# Mutations in a minibinder against a YybH family protein

Target, a YybH family protein from Alphaproteobacteria: MKKHETVLAASEAFYSALNSVFNKDPNPMSDVWLHSDDVTAMRPNGGREVGWKALWTAWKNVADVFEGGSVEMTERVIVTSGEFAYEIGLEKGTFYPGGKQVEVAHRATNIFRQVDGCWKIIHHHTDKSDGAIAVFESLES

Starting binder, 66 residues: SELDEMLKGPLSKAEAEKAYYLLFLEATDMLFIAPADDDEENEKAVERIKKLIKRRADKIDRLEKN

This is the structural model for those sequences.
């Protein structure tokens, strides 16, 4: 098992795990998240979860519903202070809800905590960004 | 919802693309709101969400003016 000794390594492992979720394997998410009652996630359209138990069920459900997808984090800014860090960037992905291809670009904020020498994600937030989508659409037409 | 309003009328190609994006947002949101402690209740909720996603995707296809 790869140790997440840097925040960047933990972020890369999180996005690898997220890709696995969208390809029907949620299990790597369990390795990258801290298993705590106060980890959190927020979705662009309003969904919110508190605690690892709820988050684990949600990730399993996403893997069950979706087949196919890819996501990458770009334009990273990582700020580390002691055992706490945050990351912002642009989350770009391709997904297939109902079998129809969708391109997305969402601003993302991730928060990590170092526990026993390993960085674990404790918060993932993406926002709805109609403006970024419109820009991508105009560049492609 | 905006998707619900869009599904009332015919859709241009660009509108259909936006409708699929909104469907993606709704689908992931429902899956983060829906978790249940009971495995059987959770599985039933997930199956309802799968059917809803399929129905809405098919409807967007039908409404697109290609």
């Amino acid at each position: 098992m790869k140790k997440h000794e840097t925040v960047l390594a933990a972020s890369e492992a999180f996005y690898s795990a997220l890709n696995s979720v969208f390809n029907k394997d949620p299990n790597p998410m369990s390795d990258v998240w801290l298993h705590s009652d106060d980890v959190t996630a927020m979705r662009p359209n309003g969904g919110r979860e508190v605690g690892w138990k709820a988050l684990w069920t949600a990730w399993k459900n996403v893997a069950d519903v979706f087949e196919g997808g890819s996501v990458e984090m770009t334009e990273r800014v990582i700020v580390t202070s002691g055992e706490f860090a945050y990351e912002i960037g642009l989350e770009k992905g391709t997904f297939y809800p109902g079998g129809k291809q969708v391109e997305v670009a969402h601003r993302a904020t991730n928060i990590f905590r170092q526990v026993d020498g390993c960085w674990k994600i404790i918060h993932h937030h993406t926002d709805k960004s109609d403006g970024a989508i419109a820009v991508f659409e105009s560049l492609e037409s | 919802s905006e998707l619900d309003e869009m599904l009332k009328g015919p859709l241009s190609k660009a509108e259909a693309e936006k409708a699929y994006y909104l469907l993606f947002l709704e689908a992931t949101d429902m899956l983060f709101i829906a978790p249940a402690d009971d495995d059987e209740e959770n599985e039933k909720a997930v199956e309802r969400i799968k059917k809803l996603i399929k129905r809405r995707a098919d409807k967007i296809d039908r409404l697109e003016k290609n």

The binder's second helix lies across a nonpolar target surface that includes Phe22, Val62, Phe66, Phe95 and Val104, bordered by the target's Arg43, Asn45 and His106. Its third helix reaches target Asn61, Asp64 and Lys100. All structures and changes in binding described here are predicted, not measured. Each variant is made from and compared with the current lead, initially the starting binder.

## Phe32 to Val

Predicted target engagement is reduced, and the mutation is dropped. In helix 2, Phe32 reaches target Leu55, Ala58, Trp59 and Val62. Valine stays against target Arg43 and Glu49 but loses that nonpolar group, probably because it is too short.

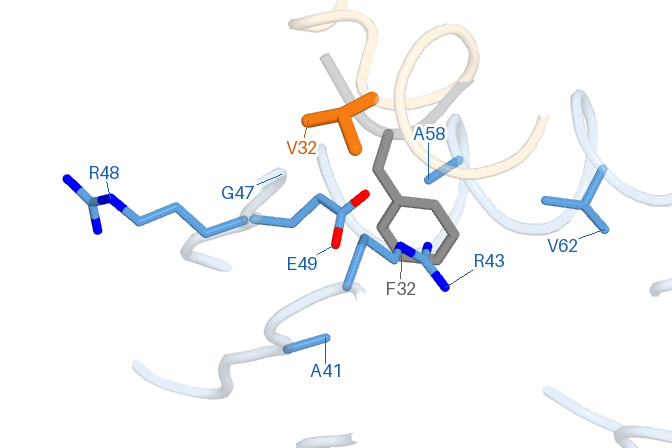
Phe32 to Val, with the old side chain gray, the new one orange and target residues, including Arg43, Glu49, Ala58 and Val62, blue. In every panel, a dashed line is a polar contact in that particular model; some don't hold up in repeat predictions, and the text doesn't count them.

## Thr28 to Met

This mutation seems to help binding in the model, and the variant becomes the current lead. Thr28, in helix 2, hydrogen bonds to target Arg43 and touches Phe66. Methionine gives up the bond but rests against target Phe22, Val62 and Phe66. Filling this hydrophobic patch with a long, flexible side chain appears to outweigh the polar loss.

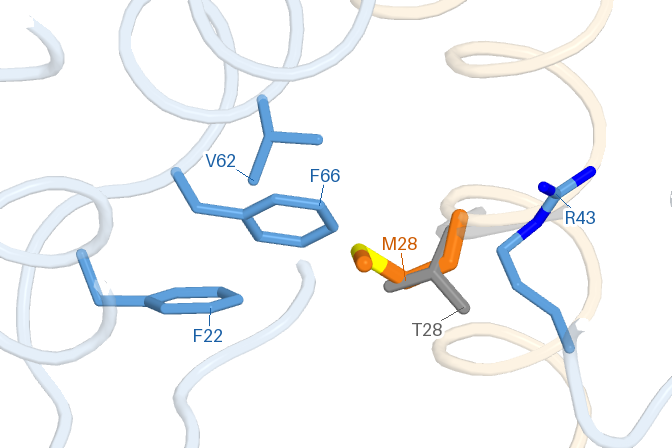
Thr28 to Met, with target Phe22, Arg43, Val62 and Phe66.

## Tyr20 to Ala and Ile33 to Glu

Modelled with the target, this variant is seemingly a stronger binder, and both helix 2 mutations are carried forward. Ala20 touches target Lys100, as tyrosine does. Ile33 only grazes target Glu49, whereas Glu33 forms a salt bridge with target Arg43. That pairing is a plausible contributor, but the variant does not separate the two effects.

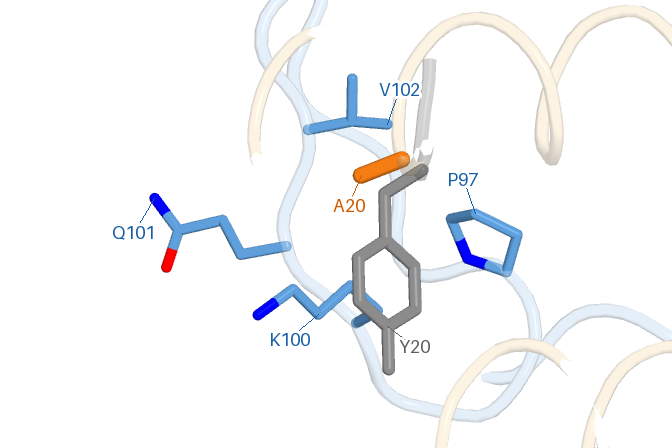
Tyr20 to Ala, with target Pro97, Lys100 and Val102.

## Glu41 to Ala

The calculation suggests better binding, and Ala41 joins the current lead. Neither residue at this helix 3 position makes a lasting target contact. Nearby, binder Ala36 replaces Pro35 against target Thr57, but the contacts do not clearly explain the gain. Alanine may stabilize the helix.

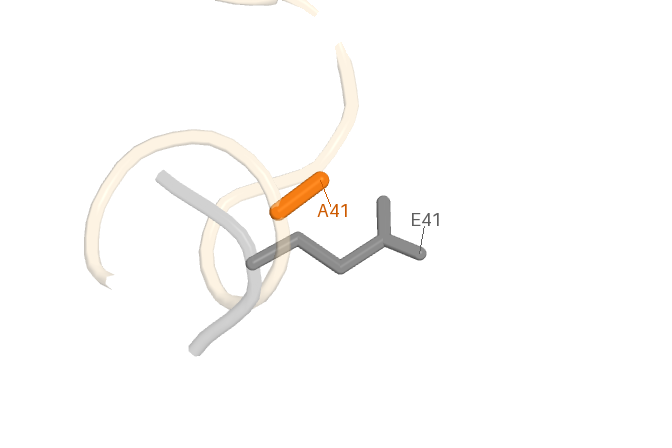
Glu41 to Ala, with no target residue near enough to draw.

## Glu33 to Tyr

The predicted verdict is reduced binding, so Glu33 stays. Tyrosine lies against target Gly47 and forfeits the salt bridge to Arg43, while binder Asp29 loses its hydrogen bond to target Asn45. An acid seems to suit this edge of the site better than a neutral ring.

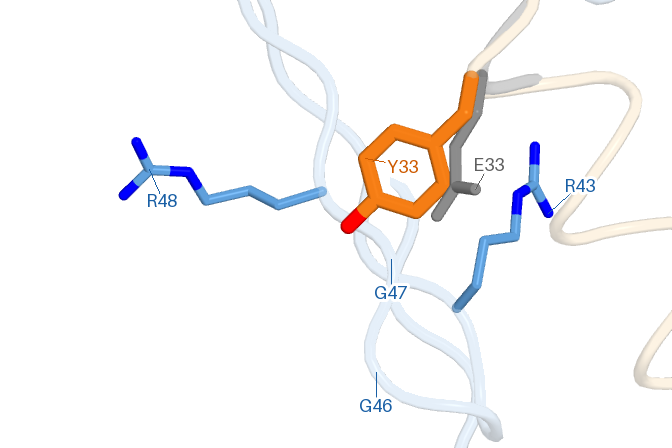
Glu33 to Tyr, with target Arg43, Gly46, Gly47 and Arg48.

## Tyr21 to Leu

The variant is expected to hold the target more loosely than the current lead and is set aside. Tyr21, in helix 2, contacts target Val104, His106 and Lys128 and hydrogen bonds to His106. Leucine keeps target Val104 and adds Val102 and Phe136, which apparently do not compensate for losing His106 and Lys128.

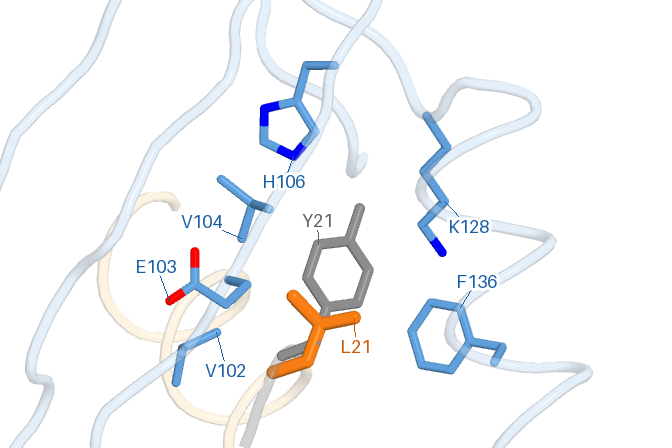
Tyr21 to Leu, with target Val102, Val104, His106, Lys128 and Phe136.

## Tyr21 to His

Computed engagement falls sharply, and Tyr21 is retained. Histidine preserves a hydrogen bond to target His106 and touches Val102 and Val104, but loses the close packing with His106 and Lys128. The bond alone thus seems insufficient; tyrosine's reach and larger nonpolar face probably matter too.

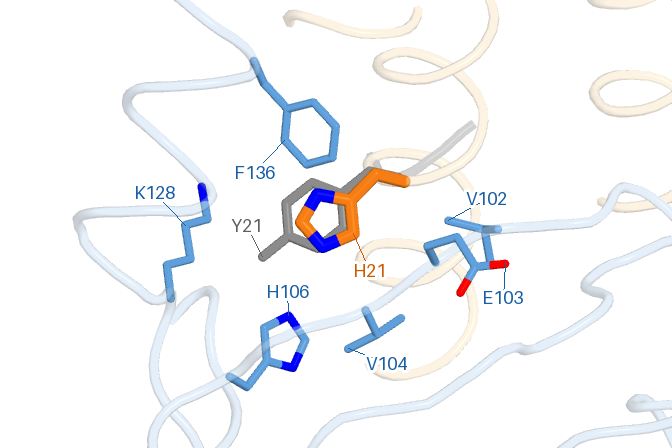
Tyr21 to His, with target Val102, Val104, His106 and Lys128.

## Leu31 to Ala

This mutation seems to hurt predicted binding severely and is not kept. Leu31, in helix 2, nestles among target Asn61, Val62, Val65 and Phe66. With alanine, the binder cannot be placed reliably, so its new contacts are unknown. Truncation probably removes a central hydrophobic anchor.

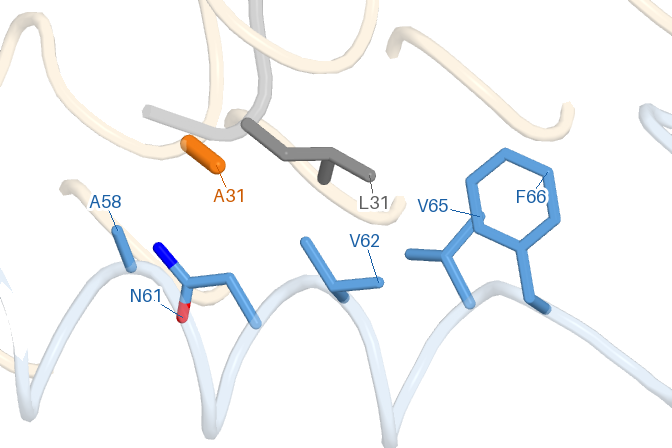
Leu31 to Ala, overlaid on the current lead's pose, with target Asn61, Val62, Val65 and Phe66.

## Asn42 to His and Lys54 to Arg

The modelled variant is a much weaker binder, and neither helix 3 mutation is adopted. Asn42 only brushes target Thr57 and Asn61, while His42 hydrogen bonds to target Asp64. Arg54 largely loses lysine's contact with target Gly98. Binder Phe24 also parts from target Phe22, and binder Phe32 from target Trp59 and Val62. This loosened aromatic packing may explain the decline, which cannot be assigned to either mutation alone.

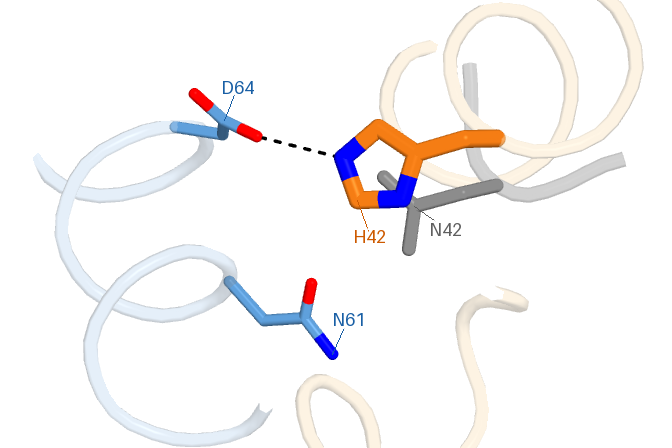
Asn42 to His, with the current lead overlaid on the variant's pose, beside target Asn61 and Asp64.

## Ala20 to Ser

Modelling suggests far poorer binding, so Ala20 remains. Alanine touches target Lys100, but the serine variant has no dependable bound arrangement, and contacts cannot explain so large an effect. Serine offers less nonpolar surface than alanine or tyrosine and may also weaken helix 2.

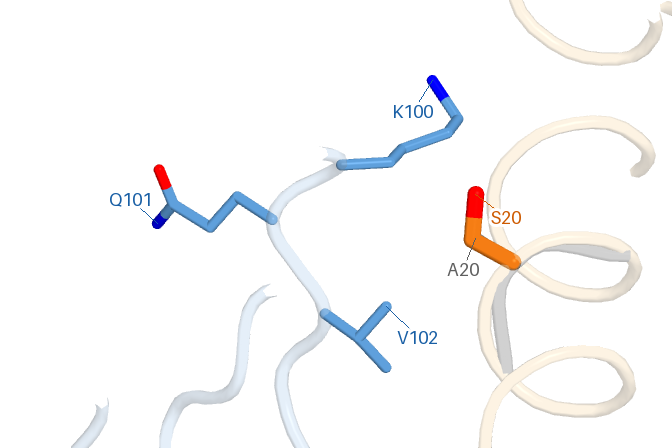
Ala20 to Ser, overlaid on the current lead's pose, with target Lys100, Gln101 and Val102.

## Ala14 to Ser

The computed verdict is essentially unchanged binding, and the current lead stands. Ala14, in helix 2, has no persistent target partner, while serine touches target Glu140. This peripheral contact appears to add little.

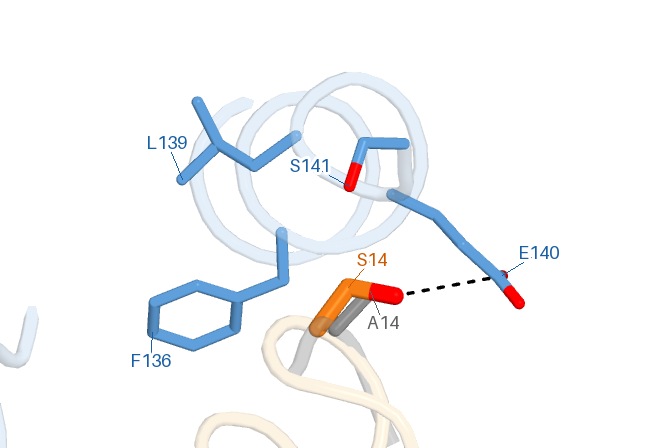
Ala14 to Ser, with target Phe136, Leu139 and Glu140.

## Phe24 to Tyr

The binder is predicted to hold on far more loosely, and Phe24 is kept. This helix 2 ring sits among target Phe22, Phe66, Phe95 and Val104. Tyrosine loses target Phe22 and picks up Val102. Its hydroxyl gains no hydrogen bond to the target and is probably costly to bury in so nonpolar a pocket.

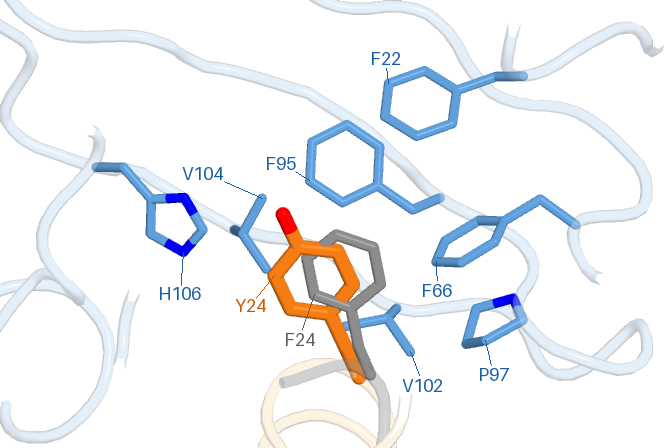
Phe24 to Tyr, with target Phe22, Phe66, Phe95, Val102 and Val104.

## Ile53 to Trp

Predicted engagement is greatly reduced, and the mutation is dropped. Ile53, in helix 3, rests on target Pro97; tryptophan also reaches Val65, Phe66 and Gly98. However, binder Leu23, Phe24 and Ala27 lose target Pro97, Phe22 and Phe66, respectively. The bulky ring seems to gain its contacts by crowding helix 2 out of position.

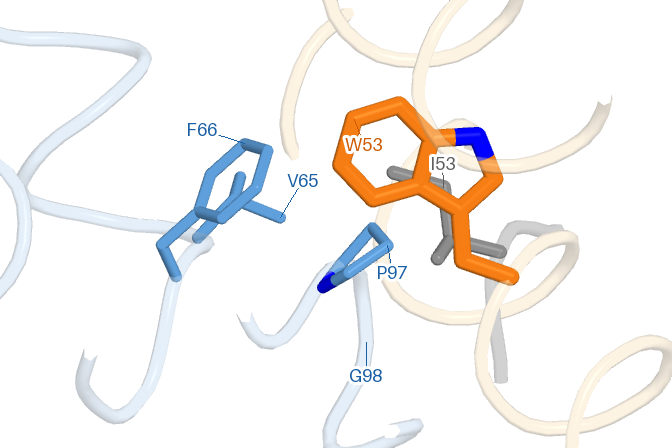
Ile53 to Trp, with target Val65, Phe66, Pro97 and Gly98.

## Asp29 to His

This mutation seems not to matter for modelled binding and is not carried forward. Asp29, in helix 2, forms a salt bridge with target Arg43 and a hydrogen bond with Asn45. Histidine simply leans on Asn45, which gains a hydrogen bond to the backbone of binder Leu25. That bond, and the pairing of binder Glu33 with Arg43, may cushion the loss.

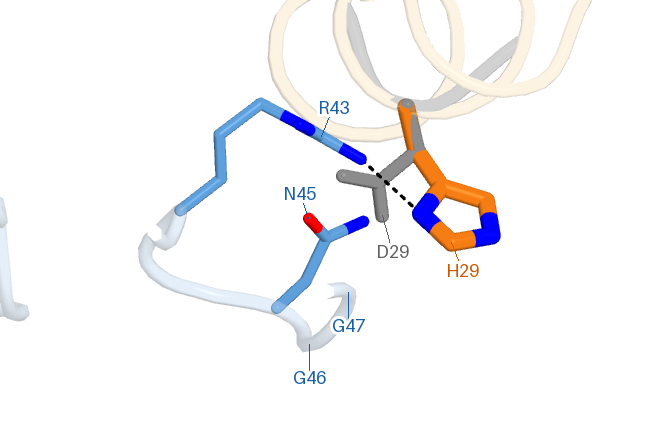
Asp29 to His, with target Arg43, Asn45, Gly46 and Gly47.

## Leu25 to Ile

In the modelled complex, this variant is seemingly no different as a binder, so Leu25 stays. From helix 2, both isomers contact Pro44 and Asn45 in a target loop, suggesting that this spot tolerates either branching pattern.

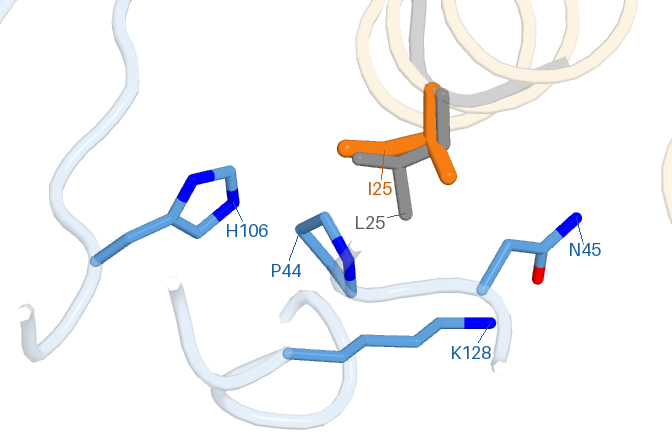
Leu25 to Ile, with target Pro44, Asn45, His106 and Lys128.

## Lys18 to Arg

The prediction suggests about the same binding, and Lys18 is retained. Lysine, in helix 2, lies along target Phe136, whereas arginine forms a salt bridge with target Asp130. The exchange appears even, perhaps because water competes for charges at the rim.

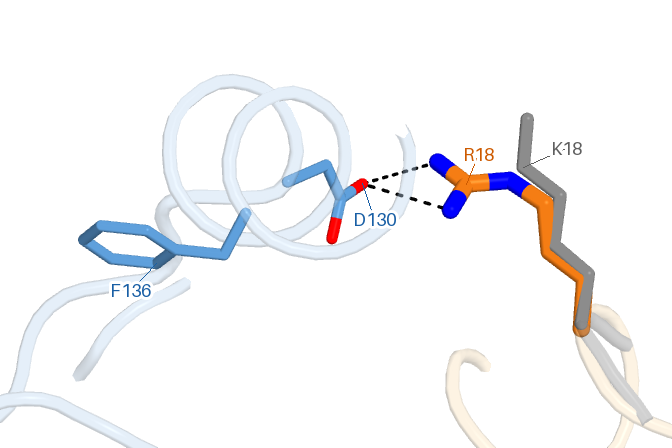
Lys18 to Arg, with target Asp130 and Phe136.

## Lys18 to Gln

The predicted verdict is little change in binding, and the mutation is not adopted. Glutamine loses the contact with target Phe136 and finds no stable replacement. Neither that contact nor a positive charge seems important here.

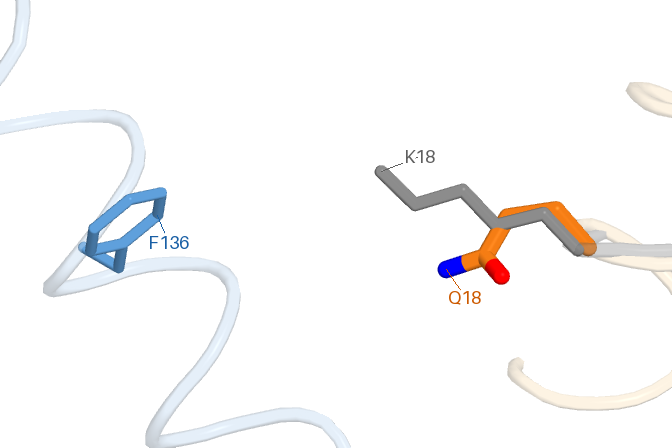
Lys18 to Gln, with target Phe136.

## The final design and what the target favors

The best design overall carries Tyr20 to Ala, Thr28 to Met, Ile33 to Glu and Glu41 to Ala. It has a confidently modelled interface and is predicted to bind far better than the starting binder.

Final sequence: SELDEMLKGPLSKAEAEKAAYLLFLEAMDMLFEAPADDDEANEKAVERIKKLIKRRADKIDRLEKN

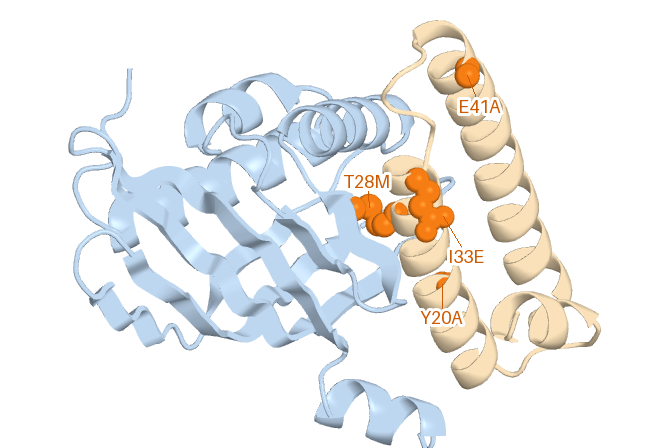
The final complex, with the target pale blue, the binder pale orange and side chains that differ from the start as orange spheres.

The predictions favor a closely fitted hydrophobic face on binder helix 2. Position 24 prefers phenylalanine in the target's aromatic pocket, and position 28 a long nonpolar chain against target Phe22, Val62 and Phe66. Binder Leu31 and Phe32 supply the bulk to reach the target helix around Val62. At the margins, the models prefer Tyr21 against target His106 and glutamate over tyrosine at position 33, beside target Arg43. Alanine is favored over serine at binder position 20 and over glutamate at 41.

The predictions argue against shrinking binder residues 21, 31 or 32, adding a hydroxyl at 20 or 24, placing tryptophan at 53, or combining His42 with Arg54. Positions 14, 18, 25 and 29 tolerate the substitutions tried. Extra contacts bring no predicted benefit when they come at the expense of the central hydrophobic packing.